Mutating a nanobody against ribosomal protein uL24

The target, bacterial large ribosomal subunit protein uL24: MRTMKIKTGDRVEVLAGKDRGKSGKVIQTFPPERRVVVEGLGRLTRHLRARGNQKGQLVTFWRPVDVSNVALLCPKCGKKTRVGAKTLDTGKRVRVCKKCHETI

The starting nanobody (VHH): QVQLQESGGGLVQPGGSLRLSCIASGRIPGDYIDGWFRQVPGKERTFVSGIFSDVGATYYVNSVKGRFTISRDRAKNTVYLQMNSLKPEDTAVYYCAAILLDDDYEYWGQGTQVTVSS

Here is the predicted structure of the unmutated complex.
């Protein structure tokens, strides 16, 4: 089973598309679909039409993005990195930054 | 033609709960967001919560975070809004909508009244 290594609360940088190079905090994850929502990125704005006596209105959402299109910004070294894993002596698996090698 | 039908509104005491339902009568094409909006008489309709059609990403206005939960039952073609810890300021007509992402169009329900008072 392939585990998604990006978690809610992580900061990530977008690697492709119109938001390439931008960063933000992951606010939702969808491991089976391998998608994440990054706050402020993937902006989707819809202008809802006027209807009867109700005025039109603008609503904004953030599209989920494929996790393959983001990279972790390591909280220890600050660099854009890939995420490794290791198993502690207790049997617990932890994430490791592949650039600074610290536990994340 | 797709039609949306709300149900589950009513009168409830402060601190109480209600679950709103929105049933779609047909297939909504493409990517869309199911949303809940509410309107107090004399004020503009405001966004409450939404859920993305694809992976189920959810959105909430700050005033309802932690109290309201949006969810979907794909088999029943139904979207729910679970409203807990209701306050008098939650009193409004609640509307569901399906907001198309690939077109400039949205479907709306007729609204259901929610009243929170002692």
């Amino acid at each position: 089973m392939r585990t998604m290594k990006i978690k809610t609360g992580d900061r990530v940088e977008v690697l492709a598309g119109k938001d390439r190079g931008k960063s933000g905090k992951v606010i939702q994850t969808f491991p089976p679909e391998r998608r994440v929502v990054v706050e402020g990125l993937g902006r989707l704005t819809r202008h809802l039409r006027a209807r009867g006596n109700q005025k039109g209105q603008l609503v904004t959402f953030w599209r989920p993005v494929d996790v393959s299109n983001v990279a972790l910004l390591c909280p220890k070294c600050g660099k854009k990195t890939r995420v490794g894993a290791k198993t502690l002596d207790t049997g617990k698996r932890v994430r490791v930054c592949k650039k600074c090698h610290e536990t994340i | 033609q797709v039609q949306l039908q709300e149900s589950g509104g009513g009168l409830v005491q402060p601190g109480g709960s209600l679950r709103l339902s929105c049933i779609a009568s047909g297939r909504i094409p493409g990517d869309y967001i199911d949303g809940w909006f509410r309107q107090v008489p004399g004020k503009e309709r405001t966004f409450v919560s939404g859920i993305f059609s694809d992976v189920g990403a959810t959105y909430y206005v700050n005033s309802v975070k932690g109290r309201f939960t949006i969810s979907r039952d794909r088999a029943k073609n139904t979207v729910y809004l679970q409203m807990n810890s209701l306050k008098p300021e939650d009193t409004a007509v609640y509307y569901c909508a399906a907001i198309l992402l690939d077109d400039d169009y949205e479907y709306w329900g007729q609204g259901t009244q929610v009243t929170v008072s002692s």

The site lay across several target strands and their adjoining loops. The binder's CDR2 covered target Phe30, Arg35 and the stretch from Phe61 to Pro64, while CDR3 met target Leu44, Arg46, Leu48 and Arg49. The framework reached the target loop carrying Arg51, Gln54 and Lys55. Numbering is sequential along each chain and follows no antibody scheme. All structures and changes in binding described here are computed predictions, not measurements.

Trial 1 made Y59R in CDR2, and the result was superior to the start by the score. Tyr59 had rested against target Phe61 and Trp62 and hydrogen-bonded to the Trp62 backbone. Arginine kept both aromatic neighbours, added target Thr60 and moved the hydrogen bond to that residue's backbone. Binder Phe47 and Phe52 also gained contacts, so broader packing may explain the improvement. This became the working design.

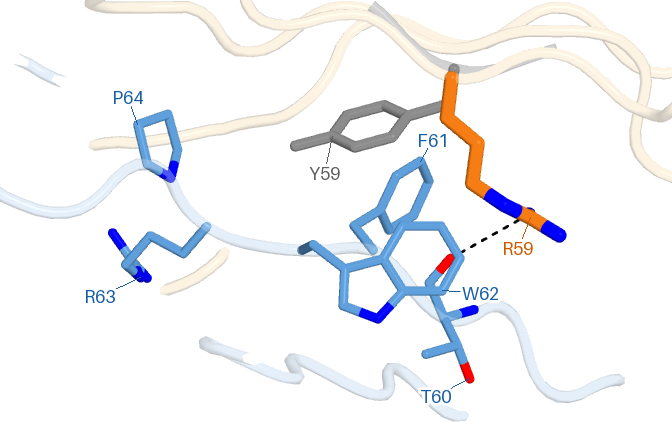
Y59R beside target Thr60, Phe61 and Trp62, with the old side chain gray, the new one orange and target residues blue. Each close-up shows one of several predicted models, with close polar atoms joined by dashes; the text goes by what most predictions agree on, which may be fewer bonds.

Trial 2, I33Y in CDR1, was far inferior to the working design. Both side chains touched target Phe61, but with tyrosine present, binder Phe47 lost its contact with that residue and binder Leu101 gained one. The larger, more polar side chain probably disturbed the hydrophobic cluster.

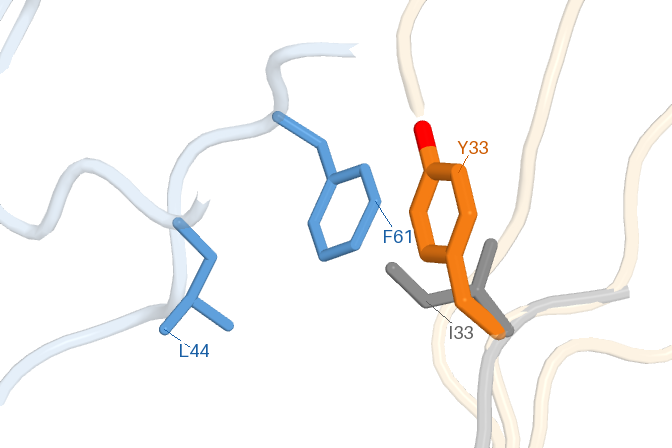
I33Y with target Leu44 and Phe61.

Trial 3 combined F52W and V55R in CDR2 with E106Q in CDR3, and scored as far inferior. Binder Phe52 and Val55 had covered neighbouring patches around target Pro64, and Glu106 had formed a salt bridge with target Arg46. The variant could not be placed reliably on the target, so there were no new contacts to interpret and no way to single out one mutation.

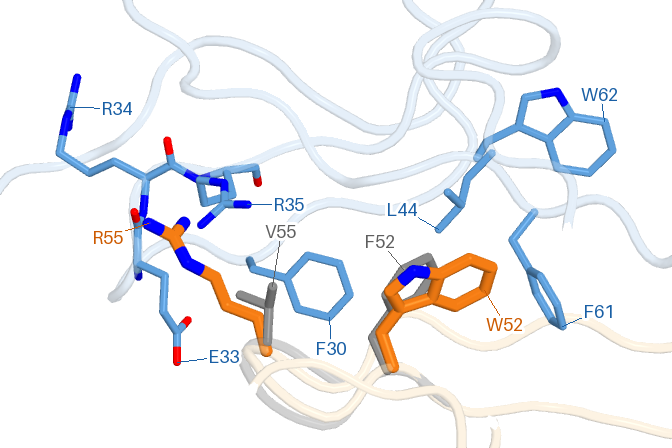
F52W and V55R, with the variant laid onto the earlier design's pose, near target Phe30, Arg35, Phe61 and Trp62.

In trial 4, E106M gave a far inferior score. Methionine preserved the contact with target Leu48 but gave up the salt bridge to Arg46 and the hydrogen bond to the Arg49 backbone. Binder Phe37 and Gln39 lost contacts too. This basic stretch of the target seemed to need a polar partner as well as packing.

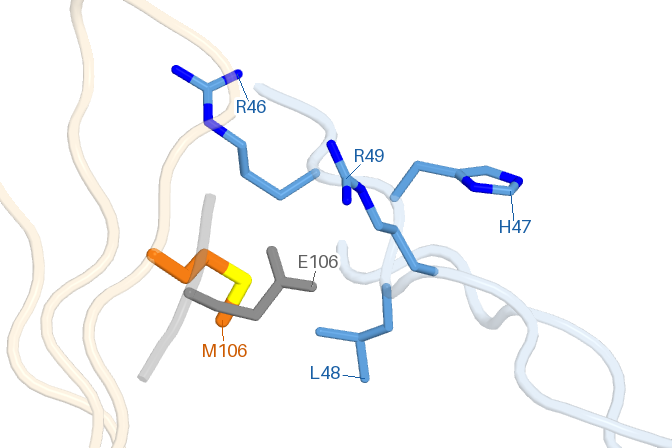
E106M with target Arg46, His47, Leu48 and Arg49.

Trial 5 introduced V55S, R59I and L100F, a set that was far inferior by the score. Binder Val55 had nestled among target Phe30, Glu33, Arg35 and Pro64, whereas serine reached only Arg35. Ile59 kept just target Phe61 and lacked the hydrogen bond to Thr60. In CDR3, position 100 still bonded through its backbone to target Arg46. The CDR2 losses looked the likelier cause, though the trial did not separate them.

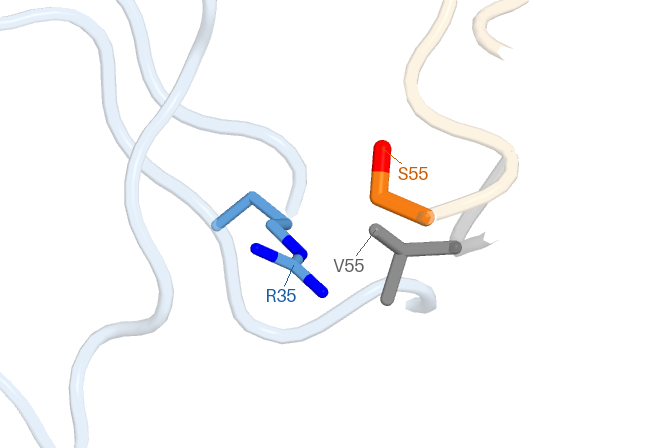
V55S beside target Arg35, with the old binder laid onto the new pose.

Trial 6 tested V55D, which proved far inferior. Aspartate might have paired with target Arg35 or Arg63, but it only grazed them, and valine's packing was gone. Binder Asp54 gained a salt bridge to target Arg63, while framework contacts with target Lys55 and Gln57 were lost. A carboxylate apparently could not replace the nonpolar fit, even with arginines nearby.

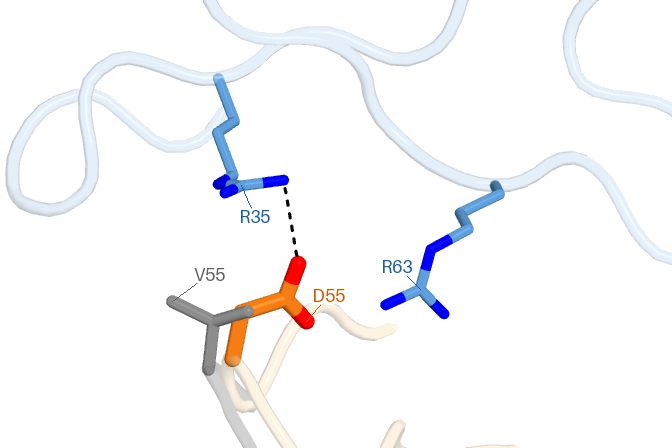
V55D near target Arg35 and Arg63, with the old binder laid onto the new pose.

The score rated trial 7, V55R alone, far inferior. Arginine lay against target Glu33 and Arg35 but lost Phe30 and Pro64, and it brought its positive charge close to that of Arg35. Lost hydrophobic contact and repulsion probably both contributed.

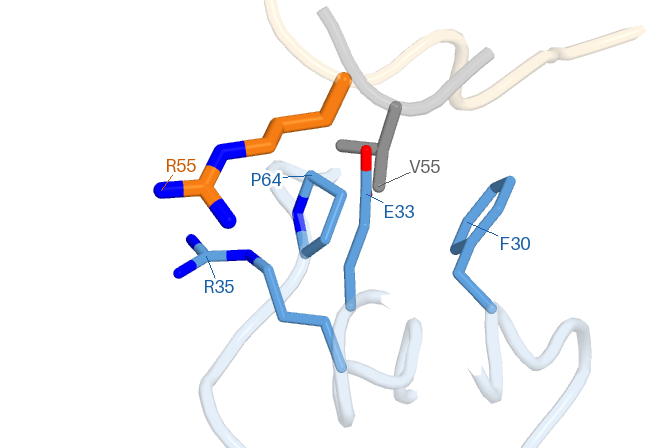
V55R among target Phe30, Glu33, Arg35 and Pro64.

Trial 8 joined R59I to the CDR3 mutations D104G and Y105M, and was far inferior to the working design. Ile59 again touched only target Phe61, with no polar side-chain group to offer the target backbone. Glycine removed the salt bridge from binder Asp104 to target Arg46, while position 105 made only glancing contact before and after. The framework also lost contacts with target Gln57 and Val59. Any of these losses could have mattered.

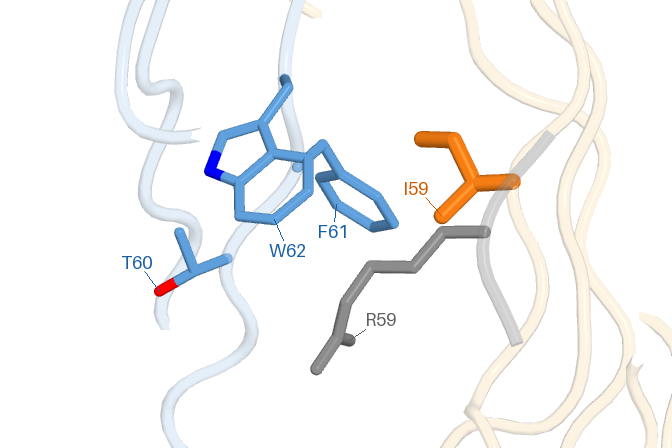
R59I beside target Thr60, Phe61 and Trp62.

Trial 9 brought together D54K, R59N and D104E, and came out superior by the score. Asn59 sat against target Trp62 and hydrogen-bonded to its backbone, as the original tyrosine had. Lys54, in CDR2, gave up aspartate's salt bridge to target Arg35 and found no lasting partner. Glu104 only brushed target Arg46 and Arg49, losing the bridge to Arg46. Asparagine may have suited the strand well, but with so much lost, the contacts did not readily explain the gain. All three mutations entered the working design.

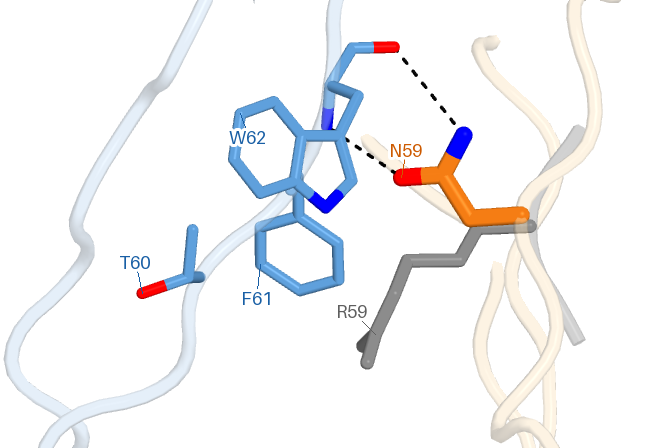
R59N with target Thr60, Phe61 and Trp62.

Trial 10, with I33F, V55P and Y105M, was inferior to this new working design. Phe33 still met target Phe61, and Pro55, compact and nonpolar, kept all of valine's neighbours. Met105 lost tyrosine's contact with target Arg49 and its backbone hydrogen bond to Arg46, and binder Asp103 lost its own backbone bond to Arg46. A loosened CDR3 was a plausible cause, though not an isolated one.

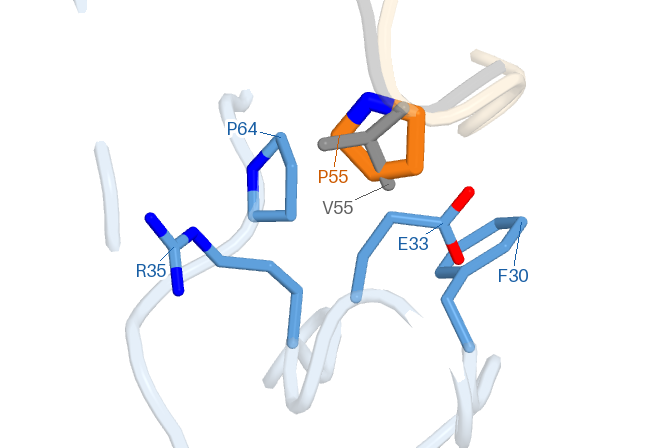
V55P among target Phe30, Glu33, Arg35 and Pro64.

In trial 11, D34T in CDR1 left the score essentially level. Neither aspartate nor threonine made a persistent contact with the target, and the mutation was not kept.

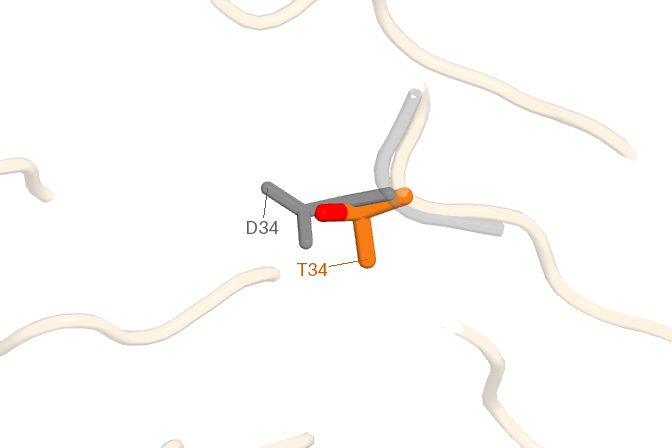
D34T, with no target residue close enough to draw.

Trial 12 made Y32H, also in CDR1, and scored on a par with the working design. Neither ring engaged the target steadily, which fitted the neutral result. The working design stayed as it was.

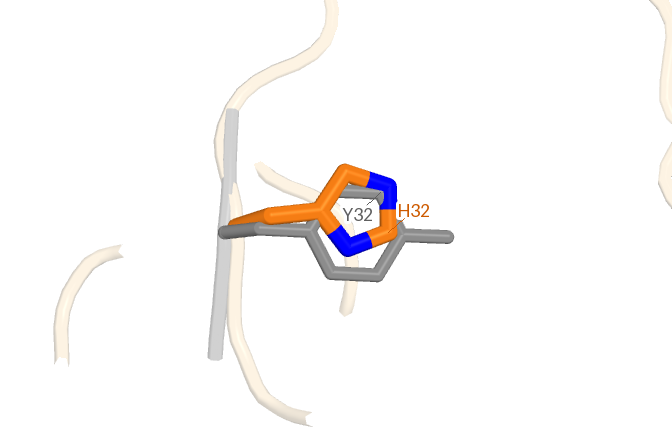
Y32H, with no target residue near enough to be shown.

Trial 13 carried N59G, E104Q and Y105H, and its score was far inferior. Glycine gave up both the packing and the hydrogen bond at target Trp62. Gln104 gained a backbone hydrogen bond to target Arg49, while His105 kept the backbone bond to Arg46 but no longer leaned on Arg49. Binder Ile99 also lost target Phe61, and Asp103 its bond to target Arg46. Removing the side chain at 59 may have been costly, but the CDR3 changes could share the blame.

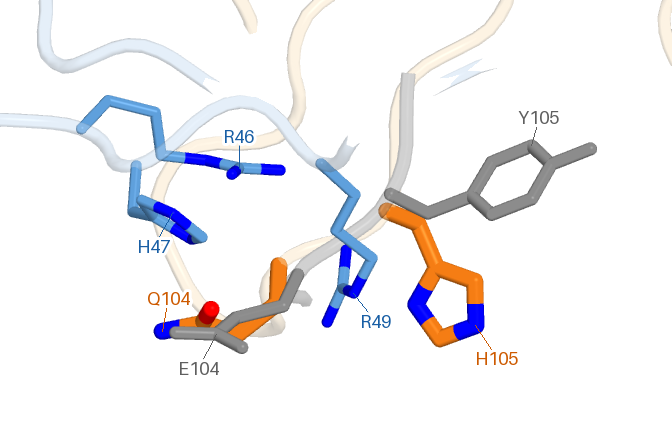
E104Q and Y105H near target Arg46, His47 and Arg49.

Trial 14 placed F52L, V55Y and A57L in CDR2, and was far inferior by the score. Binder Phe52 had spanned target Phe61 to Pro64, and Val55 and Ala57 had both lain against target Phe30 and Pro64. No dependable binding geometry emerged for the variant. Losing an aromatic ring while enlarging two small residues may have spoiled the fit, but that is conjecture.

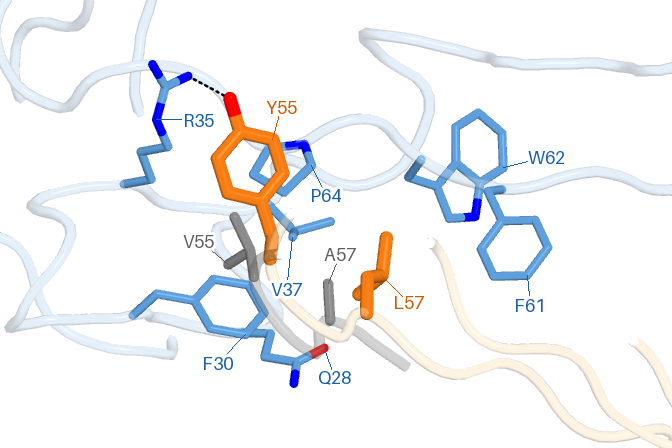
A57L and V55Y with target Gln28, Phe30, Arg35 and Pro64.

With V55A, trial 15 was far inferior to the working design. Alanine faced the same target residues, Phe30, Glu33, Arg35 and Pro64, but scarcely reached them. Since no charge or polar group was added, the result suggested that valine's bulk was itself needed to fill this patch.

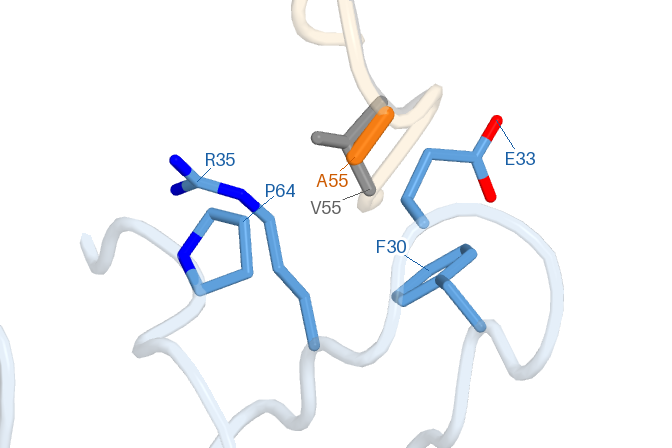
V55A among target Phe30, Glu33, Arg35 and Pro64.

Trial 16 combined D31N and Y32H in CDR1 with D103R in CDR3, and was superior by the score. Positions 31 and 32 had no stable target contact before or after, and Y32H alone had been neutral. Arg103 kept aspartate's backbone hydrogen bond to target Arg46. Binder Glu104 now touched and hydrogen-bonded to target His47, and Phe52 regained target Leu44, although Ile99 lost its contact with target Arg46 and Glu106 its salt bridge there. CDR3 may have settled more favorably, but no single mutation could be credited. All three were kept.

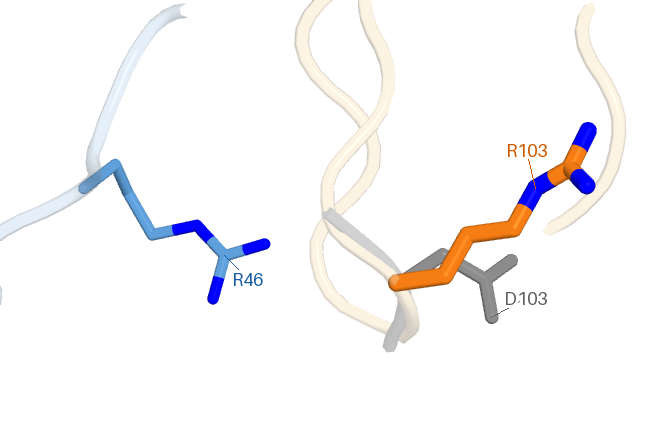
D103R beside target Arg46.

That design was the best of the run and far superior to the start by the score. It differed from the starting nanobody by D31N, Y32H, D54K, Y59N, D103R and D104E, and its interface was predicted with confidence.

The final sequence: QVQLQESGGGLVQPGGSLRLSCIASGRIPGNHIDGWFRQVPGKERTFVSGIFSKVGATNYVNSVKGRFTISRDRAKNTVYLQMNSLKPEDTAVYYCAAILLDREYEYWGQGTQVTVSS

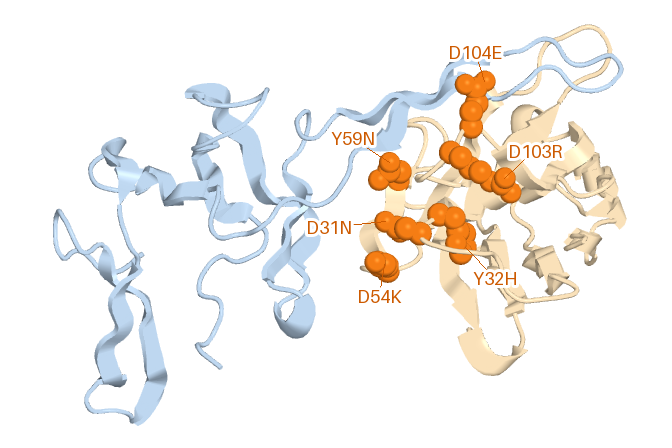
The whole final complex, with the target pale blue, the binder pale orange and side chains that differ from the start as orange spheres.

The predictions favor, most clearly, a compact nonpolar side chain at binder position 55, filling the patch between target Phe30, Glu33, Arg35 and Pro64. Valine served best, and alanine, aspartate and arginine were each far inferior on their own. They favor isoleucine over tyrosine at 33, within the cluster that binder Phe47, Phe52 and Ile99 formed around target Phe61. Phe52 and the small Ala57 seem worth keeping, though they were changed only in combinations. At 59, the favored designs had a side chain that could both pack and hydrogen-bond to the target backbone, which isoleucine and glycine cannot do.

In CDR3, the predictions favor glutamate at 106 beside target Leu48 and Arg49, backbone hydrogen bonds to target Arg46 and, less certainly, tyrosine at 105. Framework Phe37 and Trp108 also enclosed target Leu48 but were never varied, while positions 32 and 34 tolerated the changes tried. Avoid adding acid simply because the target is basic: the best design had shed acidic residues, and predicted binding appeared to depend more on close fit and well-placed polar groups than on overall charge.